User: What is the target, and where does the binder sit?

Expert: It is a bacterial aminoglycoside adenylyltransferase, an antibiotic resistance enzyme. The site spans strands, helices and loops rich in acidic residues and tyrosines. The structures and the effects on binding are all computed, not measured.

User: The target sequence is: MNDLHIELIHQLFAASDKINLPLWLQGGWAIDAKLHRITREHEDIDIAYPGDRHAEFLCLLHAFGCVITEQTSYGFLAQSQGILLDCEPCVRIADDYELEGLPPGTCPLEPNGTLGGKLVRCTSWEAILWDYFYYLEEVPQSEWRPKDFHSFALAKDSFGEAATHNLHEQFKRLY

The starting 64-residue minibinder is: FFKPDFSHFKSRGPHNPFRMQKFQRYLLRELHRKDIDEEEREEIEEMLEEFEEFMEEYFEEEEQ

This is the structural model for those sequences.
Amino acid sequence: MNDLHIELIHQLFAASDKINLPLWLQGGWAIDAKLHRITREHEDIDIAYPGDRHAEFLCLLHAFGCVITEQTSYGFLAQSQGILLDCEPCVRIADDYELEGLPPGTCPLEPNGTLGGKLVRCTSWEAILWDYFYYLEEVPQSEWRPKDFHSFALAKDSFGEAATHNLHEQFKRLY
Amino acid sequence: FFKPDFSHFKSRGPHNPFRMQKFQRYLLRELHRKDIDEEEREEIEEMLEEFEEFMEEYFEEEEQ
Repeated sequence: MNDLHIELIHQLFAASDKINLPLWLQGGWAIDAKLHRITREHEDIDIAYPGDRHAEFLCLLHAFGCVITEQTSYGFLAQSQGILLDCEPCVRIADDYELEGLPPGTCPLEPNGTLGGKLVRCTSWEAILWDYFYYLEEVPQSEWRPKDFHSFALAKDSFGEAATHNLHEQFKRLY
Repeated sequence: FFKPDFSHFKSRGPHNPFRMQKFQRYLLRELHRKDIDEEEREEIEEMLEEFEEFMEEYFEEEEQ
């Protein structure tokens, strides 16, 4: 299953680059790409895309046989060949892109991960950790899956314990 | 599987719409797990319906 995910990611990101449409991995695949290794079996692909180019992104997904299955409060879900895509728009601010409600620097244009030997764009460690801070507040840890604990630990270790603490304090002031 | 208390979203000081978005994303990811059983699916679907009802009430109050 991971090989099918990587193939779809590579195809989608390569096609988006041809039309100068930057995409970013989020969530579990972003963690693995930023660590430069595969840490687990993945169930879905989380993607951030430029919200002001939504129609172009939909055309791209359709070209790869992706079918939109649901509109959500934060974006939309799509599927291709049993692979779930969880898509979230980011906001263009001048020549940069940002996910809303987070400290800036969330969607860097310089590729910052590797997956299957190829460079890919990922959201920042801050953006990844910010989602886990929401989980800490909203989901009892008894309901967390083992993969959630493992991935959160990997992100904290990579970002650094002191930096994670400072970011978490910033989150608490805004939450 | 726990049942959320949606009053928590309304009572937590300044408005933060991202909390509700992140919670919906969590529920949808759980709904699409490969190993989900039918009982879990029904519970999550019920929670998503309650979430949508809460969102409708929340936005109606904000417009007033």

What if the binder takes Phe1 to Ser, His8 to Leu, Phe9 to Tyr and Arg12 to Phe?

Expert: Phe1 grazes target Glu143 and Phe9 target Glu138, while His8 and Arg12, in helix 1, contact target Tyr175. Predicted binding is about the same, so the start remains the current lead. Both Tyr175 contacts vanish, suggesting they are dispensable here.

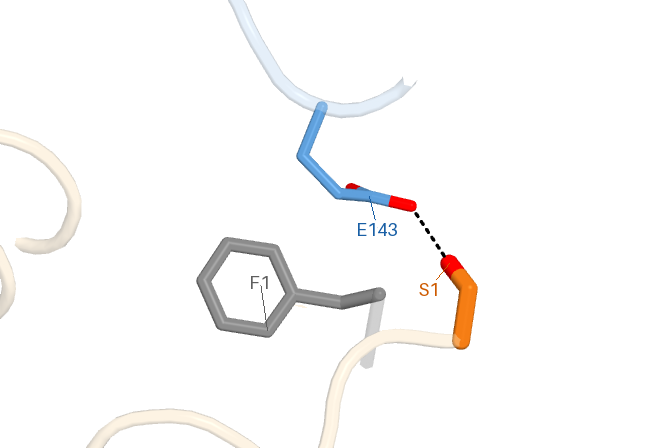
Phe1 to Ser near target Glu143, with the old side chain gray, the new one orange and target residues blue. Here and below, any dashes link polar atoms that lie close in one sampled model; the text counts only contacts that most of the models share.

User: How about Phe1 to Met, Phe2 to Tyr, Asn16 to Asp and Glu30 to Asp?

Expert: Phe2 rests against target Val139, Pro140 and Glu143; the others make only glancing contact. This mutant is expected to be a much weaker binder. It cannot be placed reliably, so the cause is unclear.

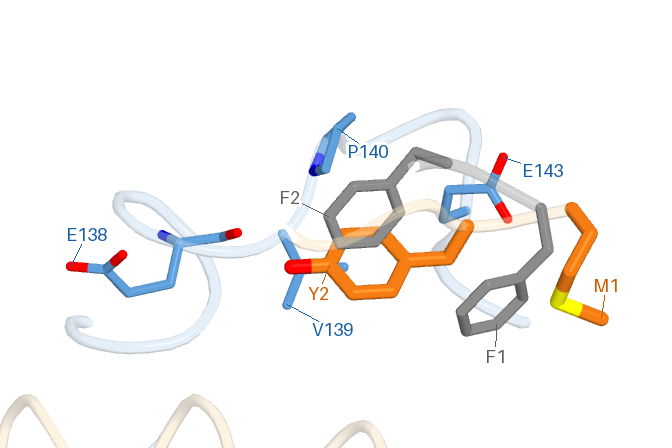
Phe2 to Tyr and Phe1 to Met, overlaid on the earlier pose near target Val139, Pro140 and Glu143.

User: And Phe2 to Tyr with Phe23 to Glu, Gln24 to Arg and Glu30 to Lys?

Expert: In helix 2, Gln24 hydrogen-bonds to target Ser73, Glu30 brushes target Arg145, and Phe23 has no lasting partner. A weaker binder is expected. The pose changes: Glu23 takes over Ser73, Arg24 pairs with target Glu138, Lys30 pairs with target Glu100, and Tyr2 leaves Phe2's patch. The rearranged charges may favor a poorer fit.

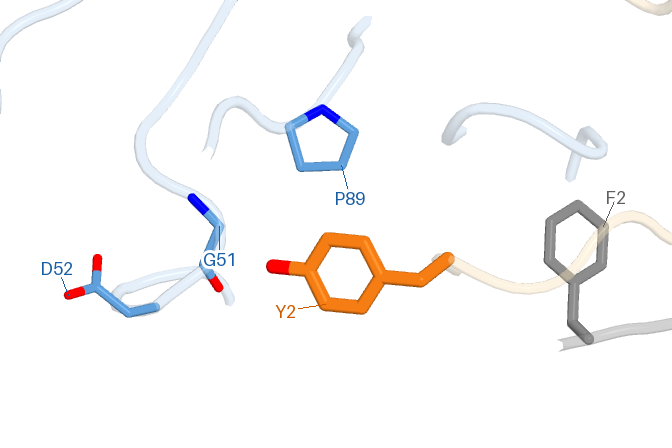
Phe2 to Tyr near target Gly51, Asp52 and Pro89, with the old binder overlaid on the new pose.

User: What about Phe2 to His, Phe9 to Tyr and Phe23 to Tyr?

Expert: Of these, only Phe2 packs steadily against the target. The prediction is a weaker binder. His2 contacts target Glu143 but loses Val139 and Pro140, Tyr9 hydrogen-bonds to target Glu138, and Tyr23 stays unpaired. These contacts don't clearly explain the drop.

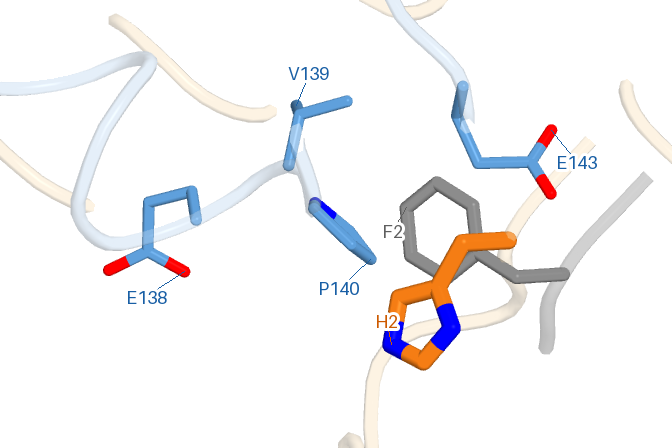
Phe2 to His beside target Val139, Pro140 and Glu143.

User: Suppose Phe2 to His comes with Asn16 to Gln, Arg25 to Lys and Glu52 to Arg?

Expert: Arg25 forms salt bridges with target Asp46, Asp86 and Glu88. Asn16 skims target Tyr134, Leu174 and Tyr175, and Glu52, in helix 3, has no partner. The mutant is expected to be a stronger binder and becomes the current lead. Lys25 keeps both aspartates, binder Lys22 picks up Glu88, and Arg52 pairs with target Glu70. Better charge matching may help, though no mutation is isolated.

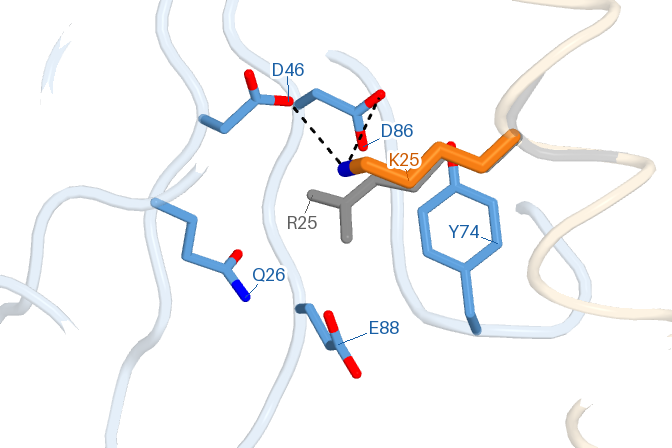
Arg25 to Lys among target Asp46, Tyr74, Asp86 and Glu88.

User: What do Pro4 to Lys and Gln24 to Glu do?

Expert: Pro4 grazes target Glu138, and Gln24 hydrogen-bonds to target Ser73. Again a stronger binder is expected, and both mutations join the current lead. Glu24 keeps those bonds and nestles against target Thr72, Ser73 and Tyr74, while binder His15 bonds to the backbone of target Leu174 and Tyr175. The closer fit may help, as may Lys4's charge, although Lys4 makes no steady contact.

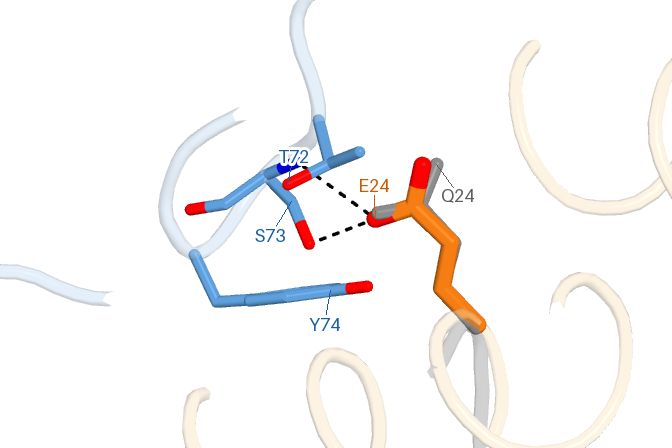
Gln24 to Glu beside target Thr72, Ser73 and Tyr74.

User: And Arg19 to Asp, Lys22 to Ile, Arg33 to Tyr and Lys34 to Tyr?

Expert: Arg19 pairs with target Glu138 and Lys22 with target Asp131. Arg33 lies against target Arg145, and Lys34 against target Glu43. This is expected to be a far weaker binder, with no trustworthy pose. Stripping so much positive charge plausibly suits an acidic site badly.

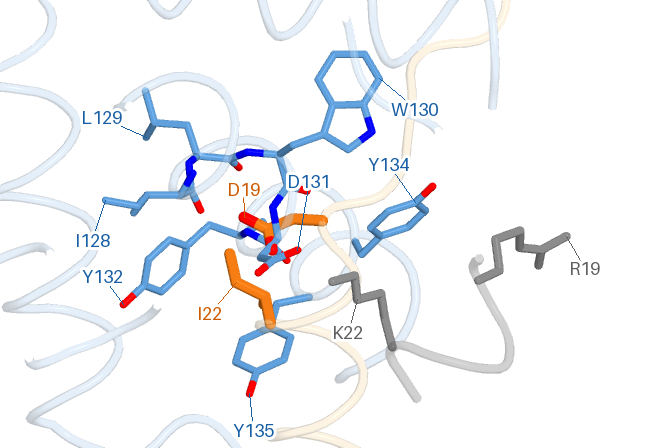
Lys22 to Ile and Arg19 to Asp, overlaid on the earlier pose near target Asp131 and Tyr134.

User: How do Gln21 to Val, Tyr26 to Leu and Arg29 to Lys fare?

Expert: Gln21 lies on target Ser73 and Tyr74, Tyr26 on target Tyr135 and Val139, and Arg29 pairs with target Asp148. Expected binding is essentially unchanged, so the current lead stays. Val21 keeps its neighbors, Leu26 keeps Tyr135, and Lys29 switches to target Asp44, Asp46 and Asp86, apparently an even trade.

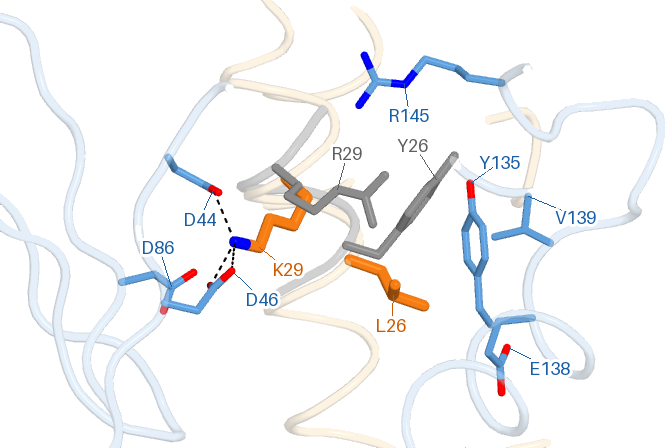
Arg29 to Lys and Tyr26 to Leu near target Asp44, Asp46, Asp86 and Tyr135.

User: What about Arg19 to Gly, Lys22 to Ala and Glu53 to Lys?

Expert: Besides their salt bridges, Arg19 and Lys22 both lean on target Tyr134; Glu53 has no partner. A much weaker binder is expected. Ala22 still touches Tyr134, but the bridges to target Asp131 and Glu138 disappear, and losing either could be responsible.

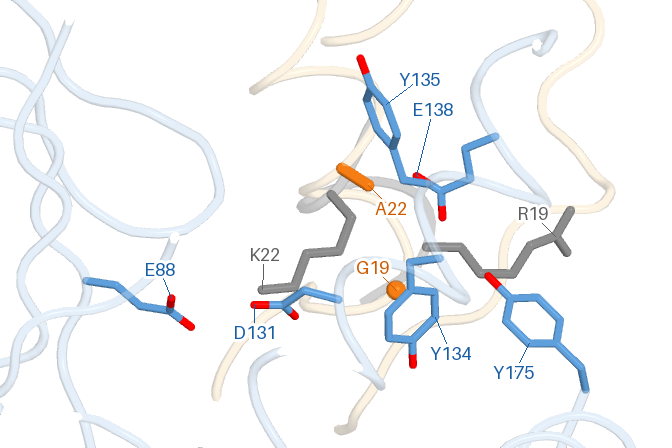
Lys22 to Ala and Arg19 to Gly near target Asp131, Tyr134 and Glu138.

User: And Arg19 to Gly with His15 to Glu, Arg29 to Lys and Glu30 to Gln?

Expert: His15 bonds to target Leu174 and Tyr175, while Arg19, Arg29 and Glu30 pair with target Glu138, Asp148 and Arg145, respectively. The predicted strength is about level, and nothing is kept. Glu15 and Gln30 lose their bonds, but Lys29 finds the aspartates again, and binder Arg12 reaches target Glu137, Glu138 and Tyr175, seemingly covering for Arg19. That casts suspicion on Lys22 to Ala in the previous mutant.

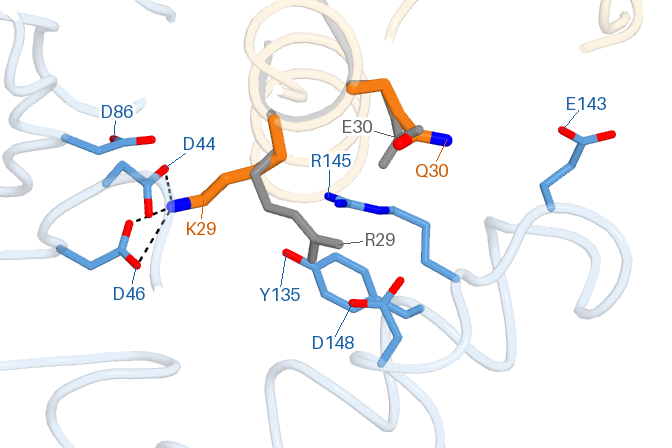
Arg29 to Lys and Glu30 to Gln near target Asp44, Asp46, Asp86 and Arg145.

User: What about Phe18 to Leu and Arg19 to Lys?

Expert: Phe18 covers target Glu100, Gly101 and Tyr134, and Arg19 spans target Tyr134, Glu138 and Tyr175. Binding is expected to be comparable, leaving the current lead in place. Leu18 loses Glu100 and Lys19 loses Glu138, but the remaining packing seems sufficient.

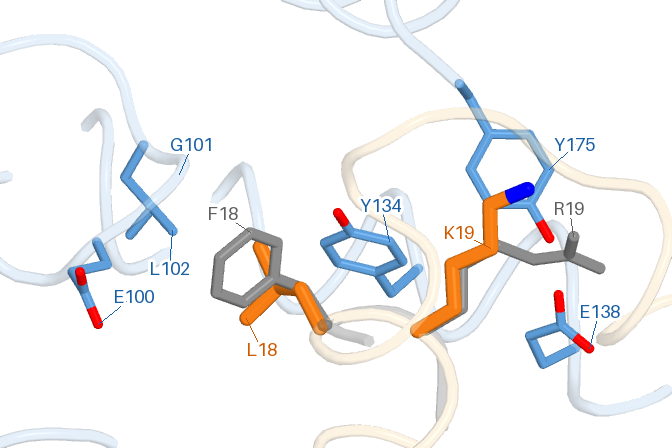
Phe18 to Leu and Arg19 to Lys near target Gly101, Tyr134 and Tyr175.

User: How about His15 to Lys, Arg19 to Trp, Glu30 to Trp and Met55 to Asn?

Expert: His15 and Arg19 hydrogen-bond to target Tyr175, Glu30 pairs with target Arg145, and Met55 rests on target Ser73. It is expected to be a weaker binder. Trp19 spreads toward target Phe171 and Trp30 toward target Glu143, but those polar bonds disappear and Asn55 hardly reaches Ser73. Added bulk apparently fails to compensate.

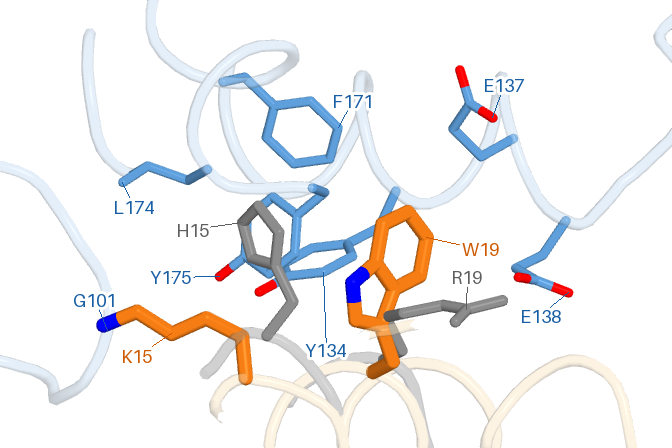
Arg19 to Trp and His15 to Lys near target Tyr134, Phe171 and Tyr175.

User: And Glu24 to His, Tyr26 to Leu and Arg33 to Ala?

Expert: Glu24 bonds to target Ser73, Tyr26 lies on target Tyr135 and Val139, and Arg33 sits by like-charged target Arg145. No real change in binding is expected, and the current lead stands. His24 reproduces the bonds, Leu26 keeps Tyr135, and Ala33 only skims the target. Position 24 seems to need hydrogen bonding more than charge.

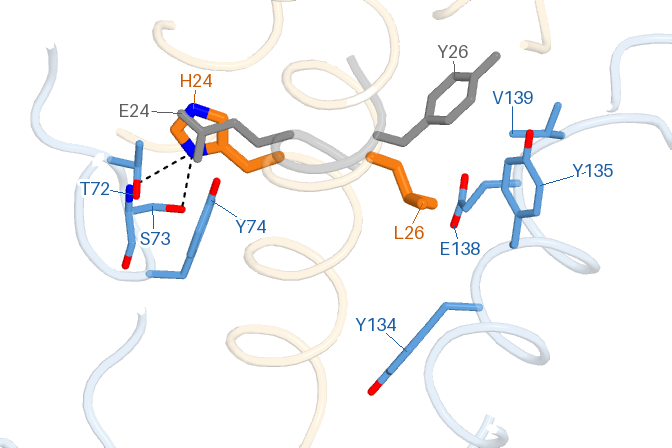
Glu24 to His and Tyr26 to Leu near target Ser73, Tyr74 and Tyr135.

User: What if Tyr26 to Leu comes with Glu24 to Met and Leu28 to Asp?

Expert: Leu28 packs against target Thr72, Tyr74 and Leu77, next to Glu24's hydrogen bonds. A far weaker binder is expected, and its placement is uncertain. Since Leu26 is tolerated elsewhere, the likelier causes are Asp28's charge on a hydrophobic patch or Met24's poor hydrogen bonding.

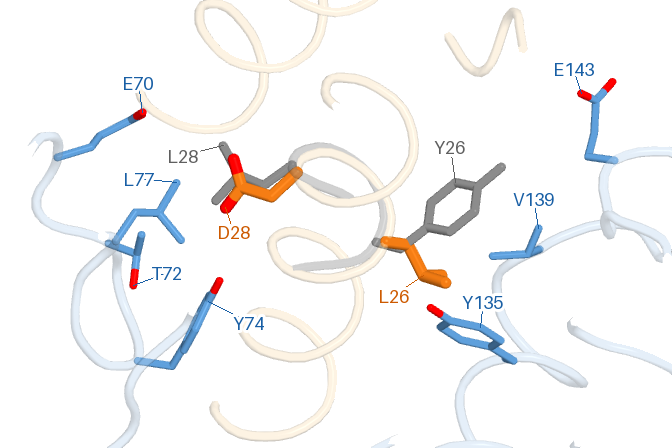
Leu28 to Asp and Tyr26 to Leu, overlaid on the earlier pose near target Tyr74, Leu77 and Tyr135.

User: What about Pro17 to Ile, Arg19 to Gly and His32 to Asn?

Expert: Pro17 has no steady contact, Arg19 pairs with target Glu138, and His32 touches target Leu84. This mutant is expected to be a stronger binder and becomes the current lead. Asn32 keeps Leu84 and bonds to the backbone of target Glu43, while binder Arg12 again steps in for Arg19. Ile17 remains unpaired, though removing proline might steady helix 2. The credit cannot be divided.

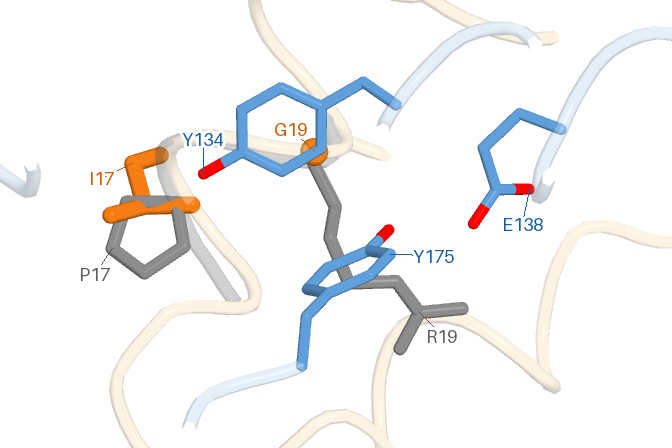
Arg19 to Gly and Pro17 to Ile near target Tyr134, Glu138 and Tyr175.

User: And Phe9 to Tyr with His15 to Glu?

Expert: Phe9 now packs against target Glu138, and His15 against target Gly101 and Leu174. The expectation is a much weaker binder, without a dependable pose. Each mutation appears in an earlier neutral mutant, so the combination or the changed background may matter.

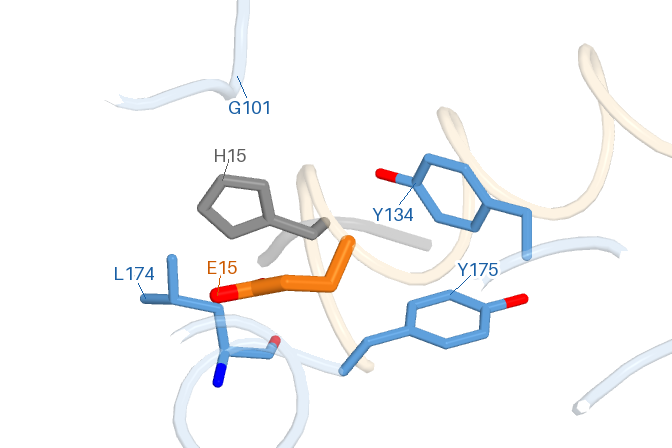
His15 to Glu, overlaid on the earlier pose near target Gly101, Leu174 and Tyr175.

User: Which design is best overall?

Expert: It carries Phe2 to His, Pro4 to Lys, Asn16 to Gln, Pro17 to Ile, Arg19 to Gly, Gln24 to Glu, Arg25 to Lys, His32 to Asn and Glu52 to Arg. It is expected to be a much stronger binder than the start, with a confidently predicted interface.

Its sequence is: FHKKDFSHFKSRGPHQIFGMQKFEKYLLRELNRKDIDEEEREEIEEMLEEFREFMEEYFEEEEQ

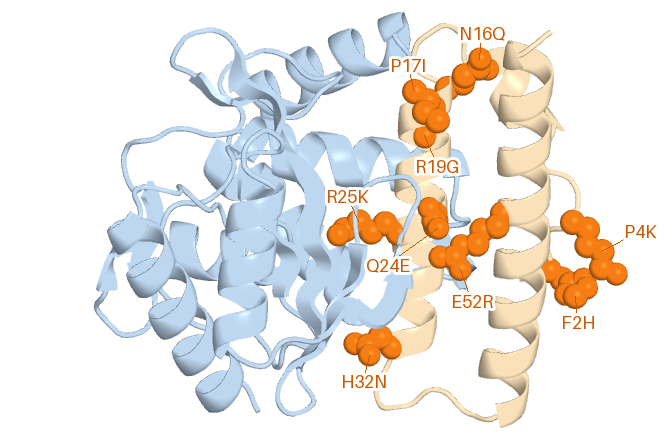
The final complex, with the target pale blue, the binder pale orange and side chains that differ from the start as orange spheres.

User: What does this target want from a binder?

Expert: The predictions favor a helix presenting positive charges to the acidic site: binder Lys22 to target Asp131 and Glu88, Lys25 to target Asp46 and Asp86, and Arg or Lys at 29. From other helices, binder Arg12 serves target Glu137 and Glu138, apparently letting position 19 be small, and Arg52 serves target Glu70.

They also favor a hydrogen-bonding side chain at binder position 24 for target Ser73, Leu28 against target Tyr74 and Leu77, and Asn32 near target Glu43. Binder positions 18 and 26 accept an aromatic ring or leucine against target Tyr134 and Tyr135.

Though these lessons come from combined mutations, the predictions argue against removing Lys22, putting a charge at 28, installing tryptophans at 19 and 30 together, or pairing Tyr9 with Glu15 in the final design.